Engineer: The target is a bacterial protein with a SiaC family regulatory phosphoprotein domain, and the binder is a nanobody, numbered sequentially.

Target: MAFYLEKQKTVSTPYILVDEDKKYMKMEGRSFHENVAEFFREINDWLDGYLAPDFGSFTFDCELNYFNSSTAKLLLNMLMKMDKYASAEKKVTVNWITTESNEIIIECGEDFREEVNNLNFNLVINSEIPQH

Starting nanobody: EVQLVESGGGVVQPGGSLRLSCAASGSIDSIIAMAWYRQAPGKQRELVALIADDGSIESADSVKGRFTISRVNAKDTVYLQMNSLRPEDTALYYCYMLIIRGLRLVDYWGQGTLVTVSS

Backbone model:
Amino acid sequence: MAFYLEKQKTVSTPYILVDEDKKYMKMEGRSFHENVAEFFREINDWLDGYLAPDFGSFTFDCELNYFNSSTAKLLLNMLMKMDKYASAEKKVTVNWITTESNEIIIECGEDFREEVNNLNFNLVINSEIPQH
Amino acid sequence: EVQLVESGGGVVQPGGSLRLSCAASGSIDSIIAMAWYRQAPGKQRELVALIADDGSIESADSVKGRFTISRVNAKDTVYLQMNSLRPEDTALYYCYMLIIRGLRLVDYWGQGTLVTVSS
């Protein structure tokens, strides 16, 4: 049975979707909780099994507004895990999604991109809709 | 460097009240989140209450209705009003802040202030 996980966002933790049938993971929102390792335990357990040989492809959309150092370490570890198994035949795409005004998240995305070699890391910088 | 200084801990009887405060000093561009964590002997540190820069608040179920977190925007200060205190609230209470400095988000922790609830 294919893995499926959906967690609604809270004040300190992000929205998360993992859909194995779609070969897809999404994170969205904010991540400030100090004990994030337990929050992401199911995701990490699934990734360890999914990234074994012959998974085909995988896409991770990450749209975080802000995150603390504990989350940063977790994200880097997840990215390096994905990178280890990525190849031309086992395509991994990470979309790092943010806006022009979020300079901190843009900088972090650039730093993370320098740490990976095999996966396709895209900085997706959306224009903000003009506001009154 | 940024420093967080807690105050307000002490010894109180069950049913009593305490107010913790934590002030940040140093070079701060803005504060994204302020929180109180606590650690009792032999237990893991746990979130007590958190207030984010948009004003949203998260509290542990064990303290809802008894503890109130608040901030004073002009002073870089967070408070924890603790009412109806119970012996199980006895712990070392830590201030936590997530702070922007330049283009970096940095976590800061206070040294902790002891709260003891006993007869």

Where is the site?

Analyst: It spans target loop residues T10 to S12, R30, F32 to E34 and Y66 to N68, plus helical S69, E103, I104 and E107. All structures and binding effects here are computed, not measured.

Engineer: Binder L50, in CDR2, only grazes target V11, S12 and F32. Is L50T predicted to strengthen or weaken binding?

Analyst: To strengthen it, so this becomes the running best. T50 rests against target V11 and binder A52 gains contact with target R30, although two hydrogen bonds elsewhere disappear. A smaller side chain may let CDR2 settle better.

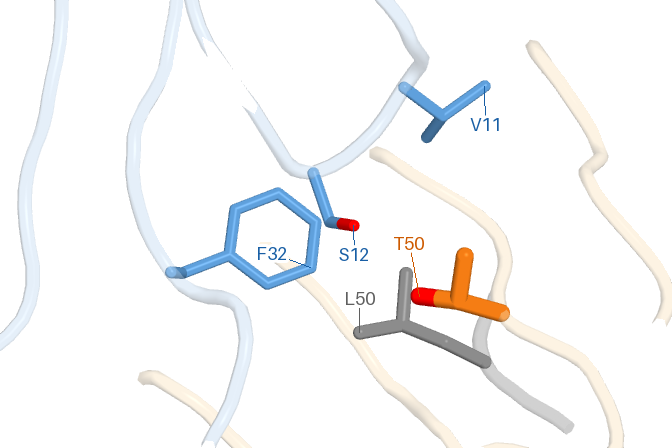
L50T beside target V11, S12 and F32, with old side chains gray, new ones orange and target residues blue. Dashes in these pictures mark polar contacts in a single prediction; only those that persist from model to model count as bonds in the text.

Engineer: Binder T50 touches target V11, while L105 in CDR3 lies against target Y66 and I104. Is binding preserved in T50L/L105S?

Analyst: No, predicted binding falls sharply. L50 touches target V11 and F32, and S105 trades its nonpolar contacts for a hydrogen bond to target F67's backbone. That trade may be costly, but the mutant also undoes the previous swap.

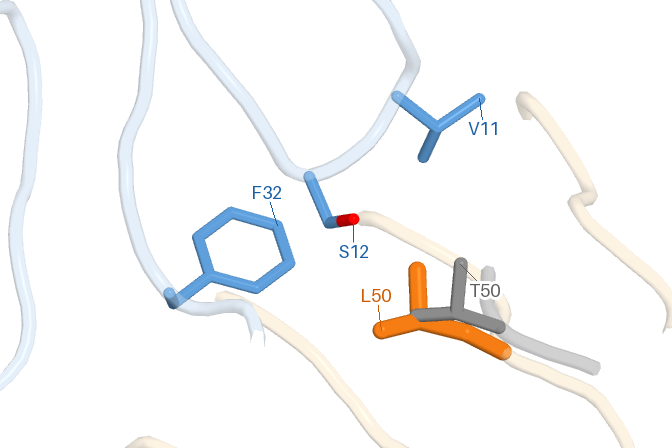
T50L beside target V11, S12 and F32.

Engineer: Binder A52 touches target R30, L103 touches target E103, and D107 hydrogen-bonds to target S69's backbone and side chain. Does A52G/L103F/D107F hold on more tightly?

Analyst: Seemingly not; its predicted grip is far looser, with no reliable binding pose. Phenylalanine cannot make the aspartate's hydrogen bonds, a plausible cause that these three swaps don't isolate.

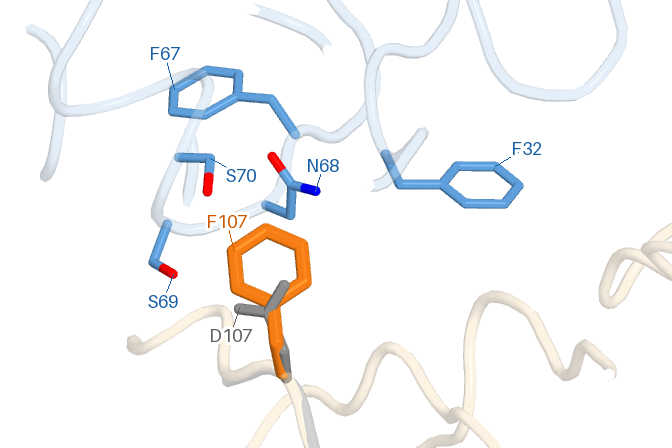
D107F overlaid on the earlier pose, with target F32 and F67 to S70.

Engineer: Binder Y96 hydrogen-bonds to target F32's backbone, and L105 touches target Y66 and I104. Is Y96R/L105V predicted to strengthen or weaken binding?

Analyst: To weaken it greatly. R96 keeps the bond, but the shorter V105 reaches only target I104. Framework Y37 also loses its bond to target E34's backbone, and L47 leaves target H33. Either swap could be responsible.

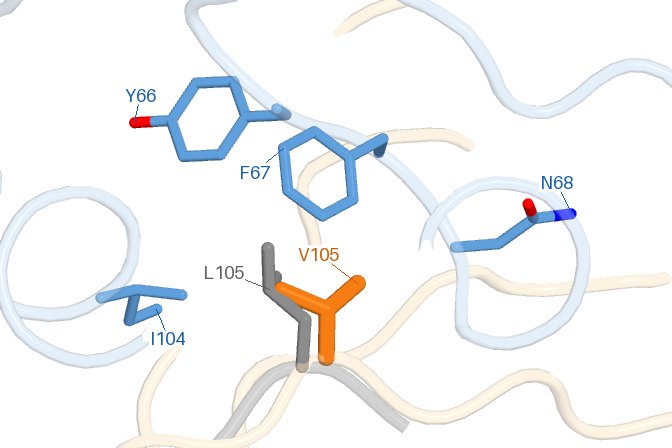
L105V beside target Y66, F67, N68 and I104.

Engineer: Binder I32, in CDR1, meets target Y66, and S56 meets target V11. Is binding preserved in I32L/S56D?

Analyst: Preserved and improved, in the prediction, making this the running best. Both contacts remain, and D56 adds a salt bridge to target R30. Either that charge pairing or leucine's different shape could help.

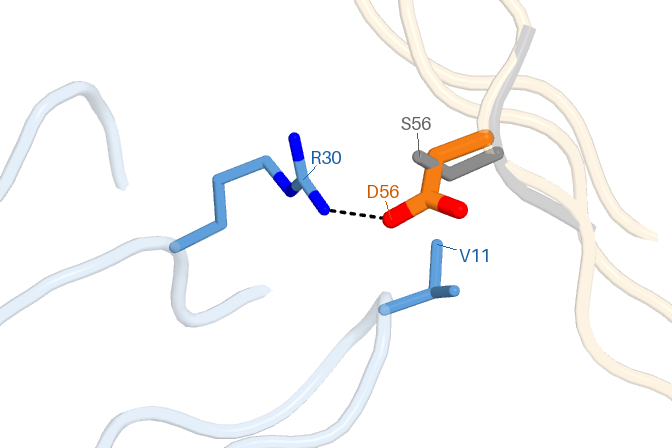
S56D beside target V11 and R30.

Engineer: Binder L98, in CDR3, sits against target Y66 and N68. Does L98W hold on more tightly?

Analyst: Seemingly not; the modelled grip loosens drastically, and no dependable pose emerges. Tryptophan is probably too bulky for this spot.

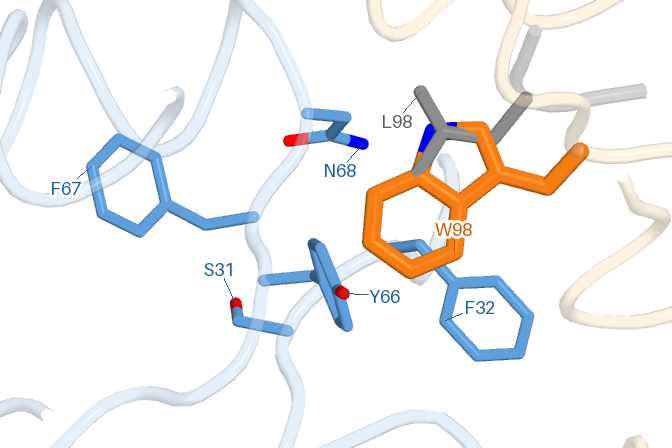
L98W beside target S31, F32 and Y66 to N68.

Engineer: Binder T50 contacts target V11, I57 only brushes it, and I100 leans on target I104. Is T50S/I57L/I100P predicted to strengthen or weaken binding?

Analyst: To strengthen it, and all three swaps enter the running best. S50 meets target F32, while L57 and P100 make little contact. Binder L32's backbone now hydrogen-bonds to target Y66, and binder L103 touches target E103 and E107. Proline may stiffen CDR3 usefully, but no swap earns individual credit.

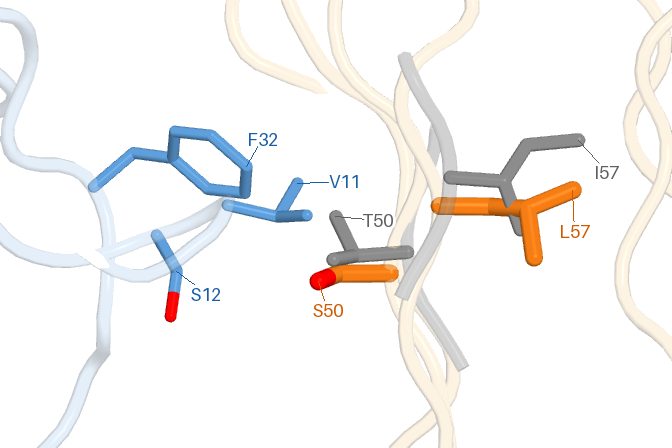
T50S and I57L beside target V11, S12 and F32.

Engineer: Binder A52 touches target R30, and L57 skims target V11. Is binding preserved in A52Q/L57V?

Analyst: No, it's predicted to be much reduced. V57 stays peripheral. Q52 reaches target V11, R30, F32 and Y66, but binder D53 loses its hydrogen bond and packing with Y66. Glutamine may crowd out its neighbour despite making more contacts itself.

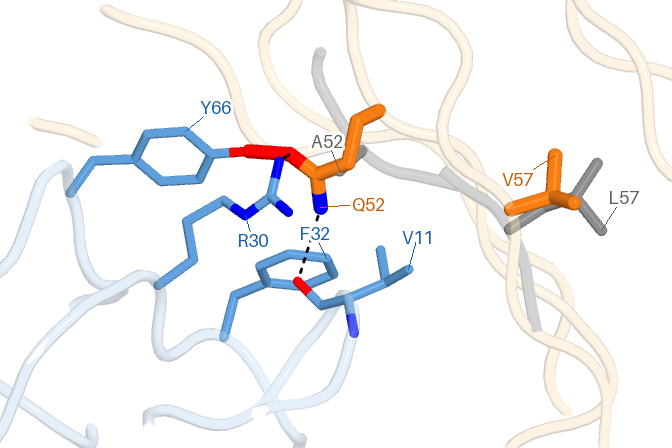
A52Q and L57V beside target V11, R30, F32 and Y66.

Engineer: Binder A33, in CDR1, rests on target F32. Does A33W hold on more tightly?

Analyst: Seemingly not; the predicted grip is far weaker. W33 touches target S12 and F32, but binder L32, S50 and A52 lose interactions with target Y66, F32 and R30, respectively. The large ring likely wedges the surfaces apart.

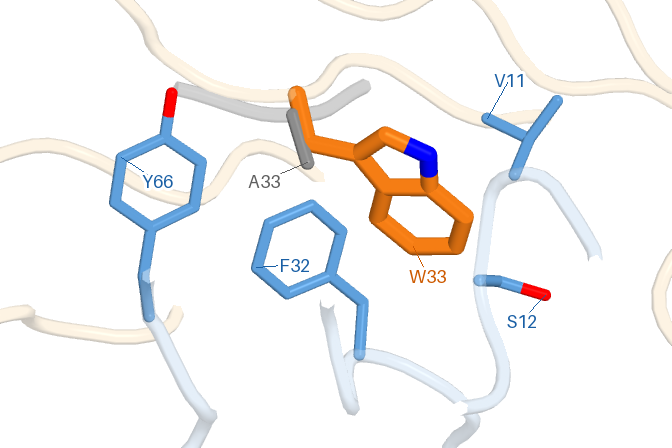
A33W beside target V11, S12, F32 and Y66.

Engineer: Binder I51 and L57 both graze target V11, and I51 also grazes target F32. Is I51F/L57M predicted to strengthen or weaken binding?

Analyst: Neither; predicted binding stays about the same, as do those faint contacts. Both positions probably contribute little directly, and the running best stands.

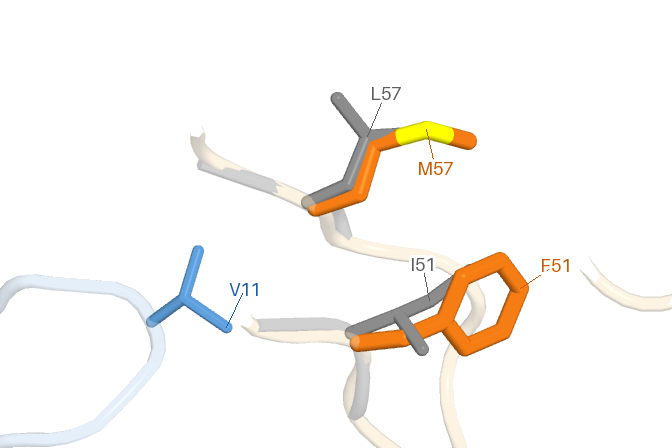
I51F and L57M beside target V11.

Engineer: Binder D53 hydrogen-bonds to target Y66, D56 pairs with target R30, and R104 brushes target I104. Is binding preserved in D53F/D56W/R104L?

Analyst: No, the prediction drops steeply. F53 still meets target Y66, bonding through its backbone. W56 gives up the salt bridge and lies along target K9, T10 and V11, while L104 has no lasting contact. Replacing two acids with bulky rings may suit this polar patch poorly, though blame can't be assigned.

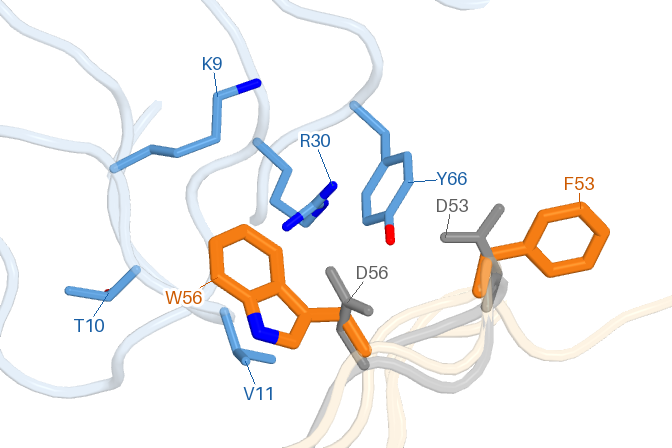
D56W and D53F beside target K9, T10, V11, R30 and Y66.

Engineer: Binder L98 touches target Y66 and N68, G102 skims target I104, and L105 touches target Y66 and I104. Does L98R/G102L/L105I hold on more tightly?

Analyst: Seemingly not; predicted binding is far poorer, without a trustworthy pose. Burying arginine, losing glycine's flexibility or reshaping position 105 could each disturb CDR3.

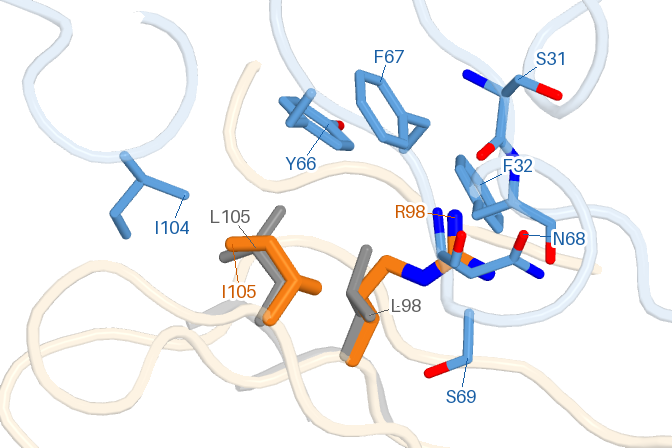
L105I and L98R overlaid on the earlier pose, with target S31, F32, Y66 to S69 and I104.

Engineer: Binder D56 forms a salt bridge with target R30. Is D56S predicted to strengthen or weaken binding?

Analyst: Neither; it's about level, so the running best keeps D56. S56 touches target V11, and binder A52 gains target F32. The bridge looks dispensable, perhaps because binder D54 also pairs with R30. That hints that I32L mattered more earlier, although the background has since changed.

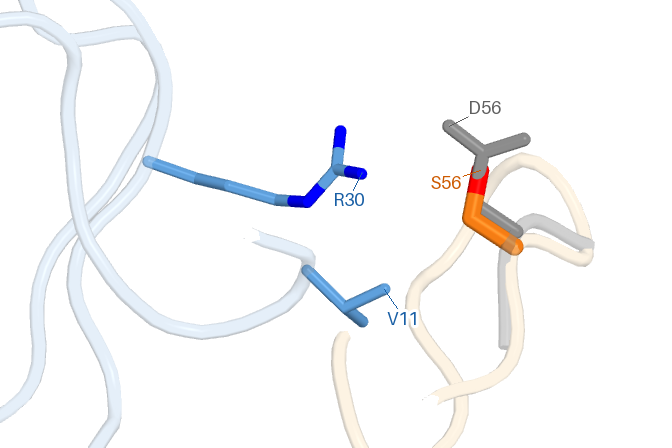
D56S beside target V11 and R30.

Engineer: Binder A52 touches target R30, Y96 now only grazes target F32 and N68, and L105 meets target Y66 and I104. Is binding preserved in A52S/Y96R/L105Y?

Analyst: No, it's expected to be greatly reduced. S52 keeps its contact, R96 bonds to target F32's backbone, and Y105 adds target F67, I105 and a hydrogen bond to N102. However, binder L32 loses its bond to target Y66. As in the other Y96R mutant, binder Y37 leaves target E34's backbone and L47 leaves target H33, suggesting that arginine may unsettle the framework contacts.

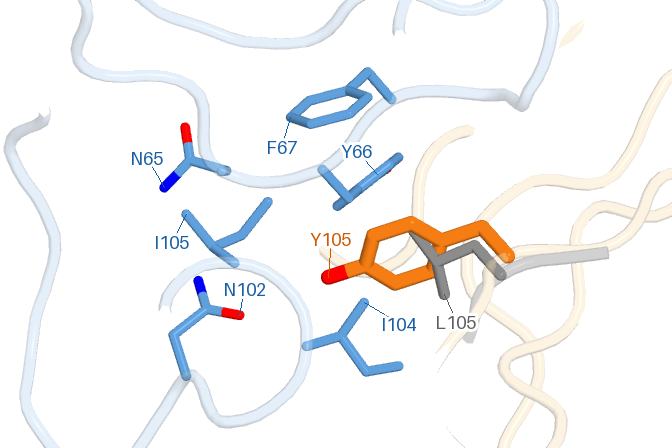
L105Y beside target N65, Y66, F67, N102, I104 and I105.

Engineer: Binder I51 lightly brushes target V11 and F32. Does I51F alone hold on more tightly?

Analyst: Seemingly not; its modelled grip stays similar, and the swap isn't kept. F51 is just as peripheral, which probably explains the tolerance.

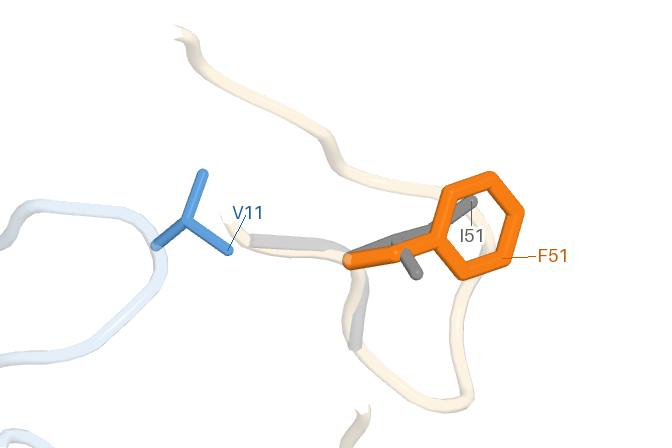
I51F beside target V11.

Engineer: Which design is best overall?

Analyst: I32L/L50S/S56D/I57L/I100P, predicted to bind far better than the start, with a confidently modelled interface.

Final nanobody: EVQLVESGGGVVQPGGSLRLSCAASGSIDSILAMAWYRQAPGKQRELVASIADDGDLESADSVKGRFTISRVNAKDTVYLQMNSLRPEDTALYYCYMLIPRGLRLVDYWGQGTLVTVSS

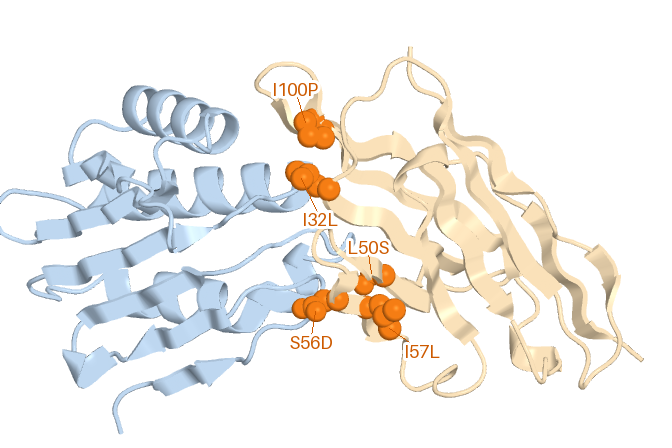
The final complex, with the target pale blue, the binder pale orange and side chains that differ from the start as orange spheres.

Engineer: What does this target want from a binder?

Analyst: The predictions favor small side chains at binder 33, 50 and 52, facing target F32 and R30, and leucines at binder 32, 98 and 105, around target Y66. Every mutant altering L105 fares much worse, though always with other swaps present.

The favored pose also has binder D53 bonding to target Y66, D54 to R30, E58 to V11's backbone and D107 to S69. Framework Y37, L47 and W109 cover target H33 and E34, while binder L103 lies along the target helix. Binder 51 and 57 tolerate the nonpolar swaps I51F and L57M, and 56 accepts serine or aspartate.

Avoid tryptophan at binder 33 or 98, and be wary of arginine at 96 or any side chain whose new contacts displace its neighbours' hydrogen bonds.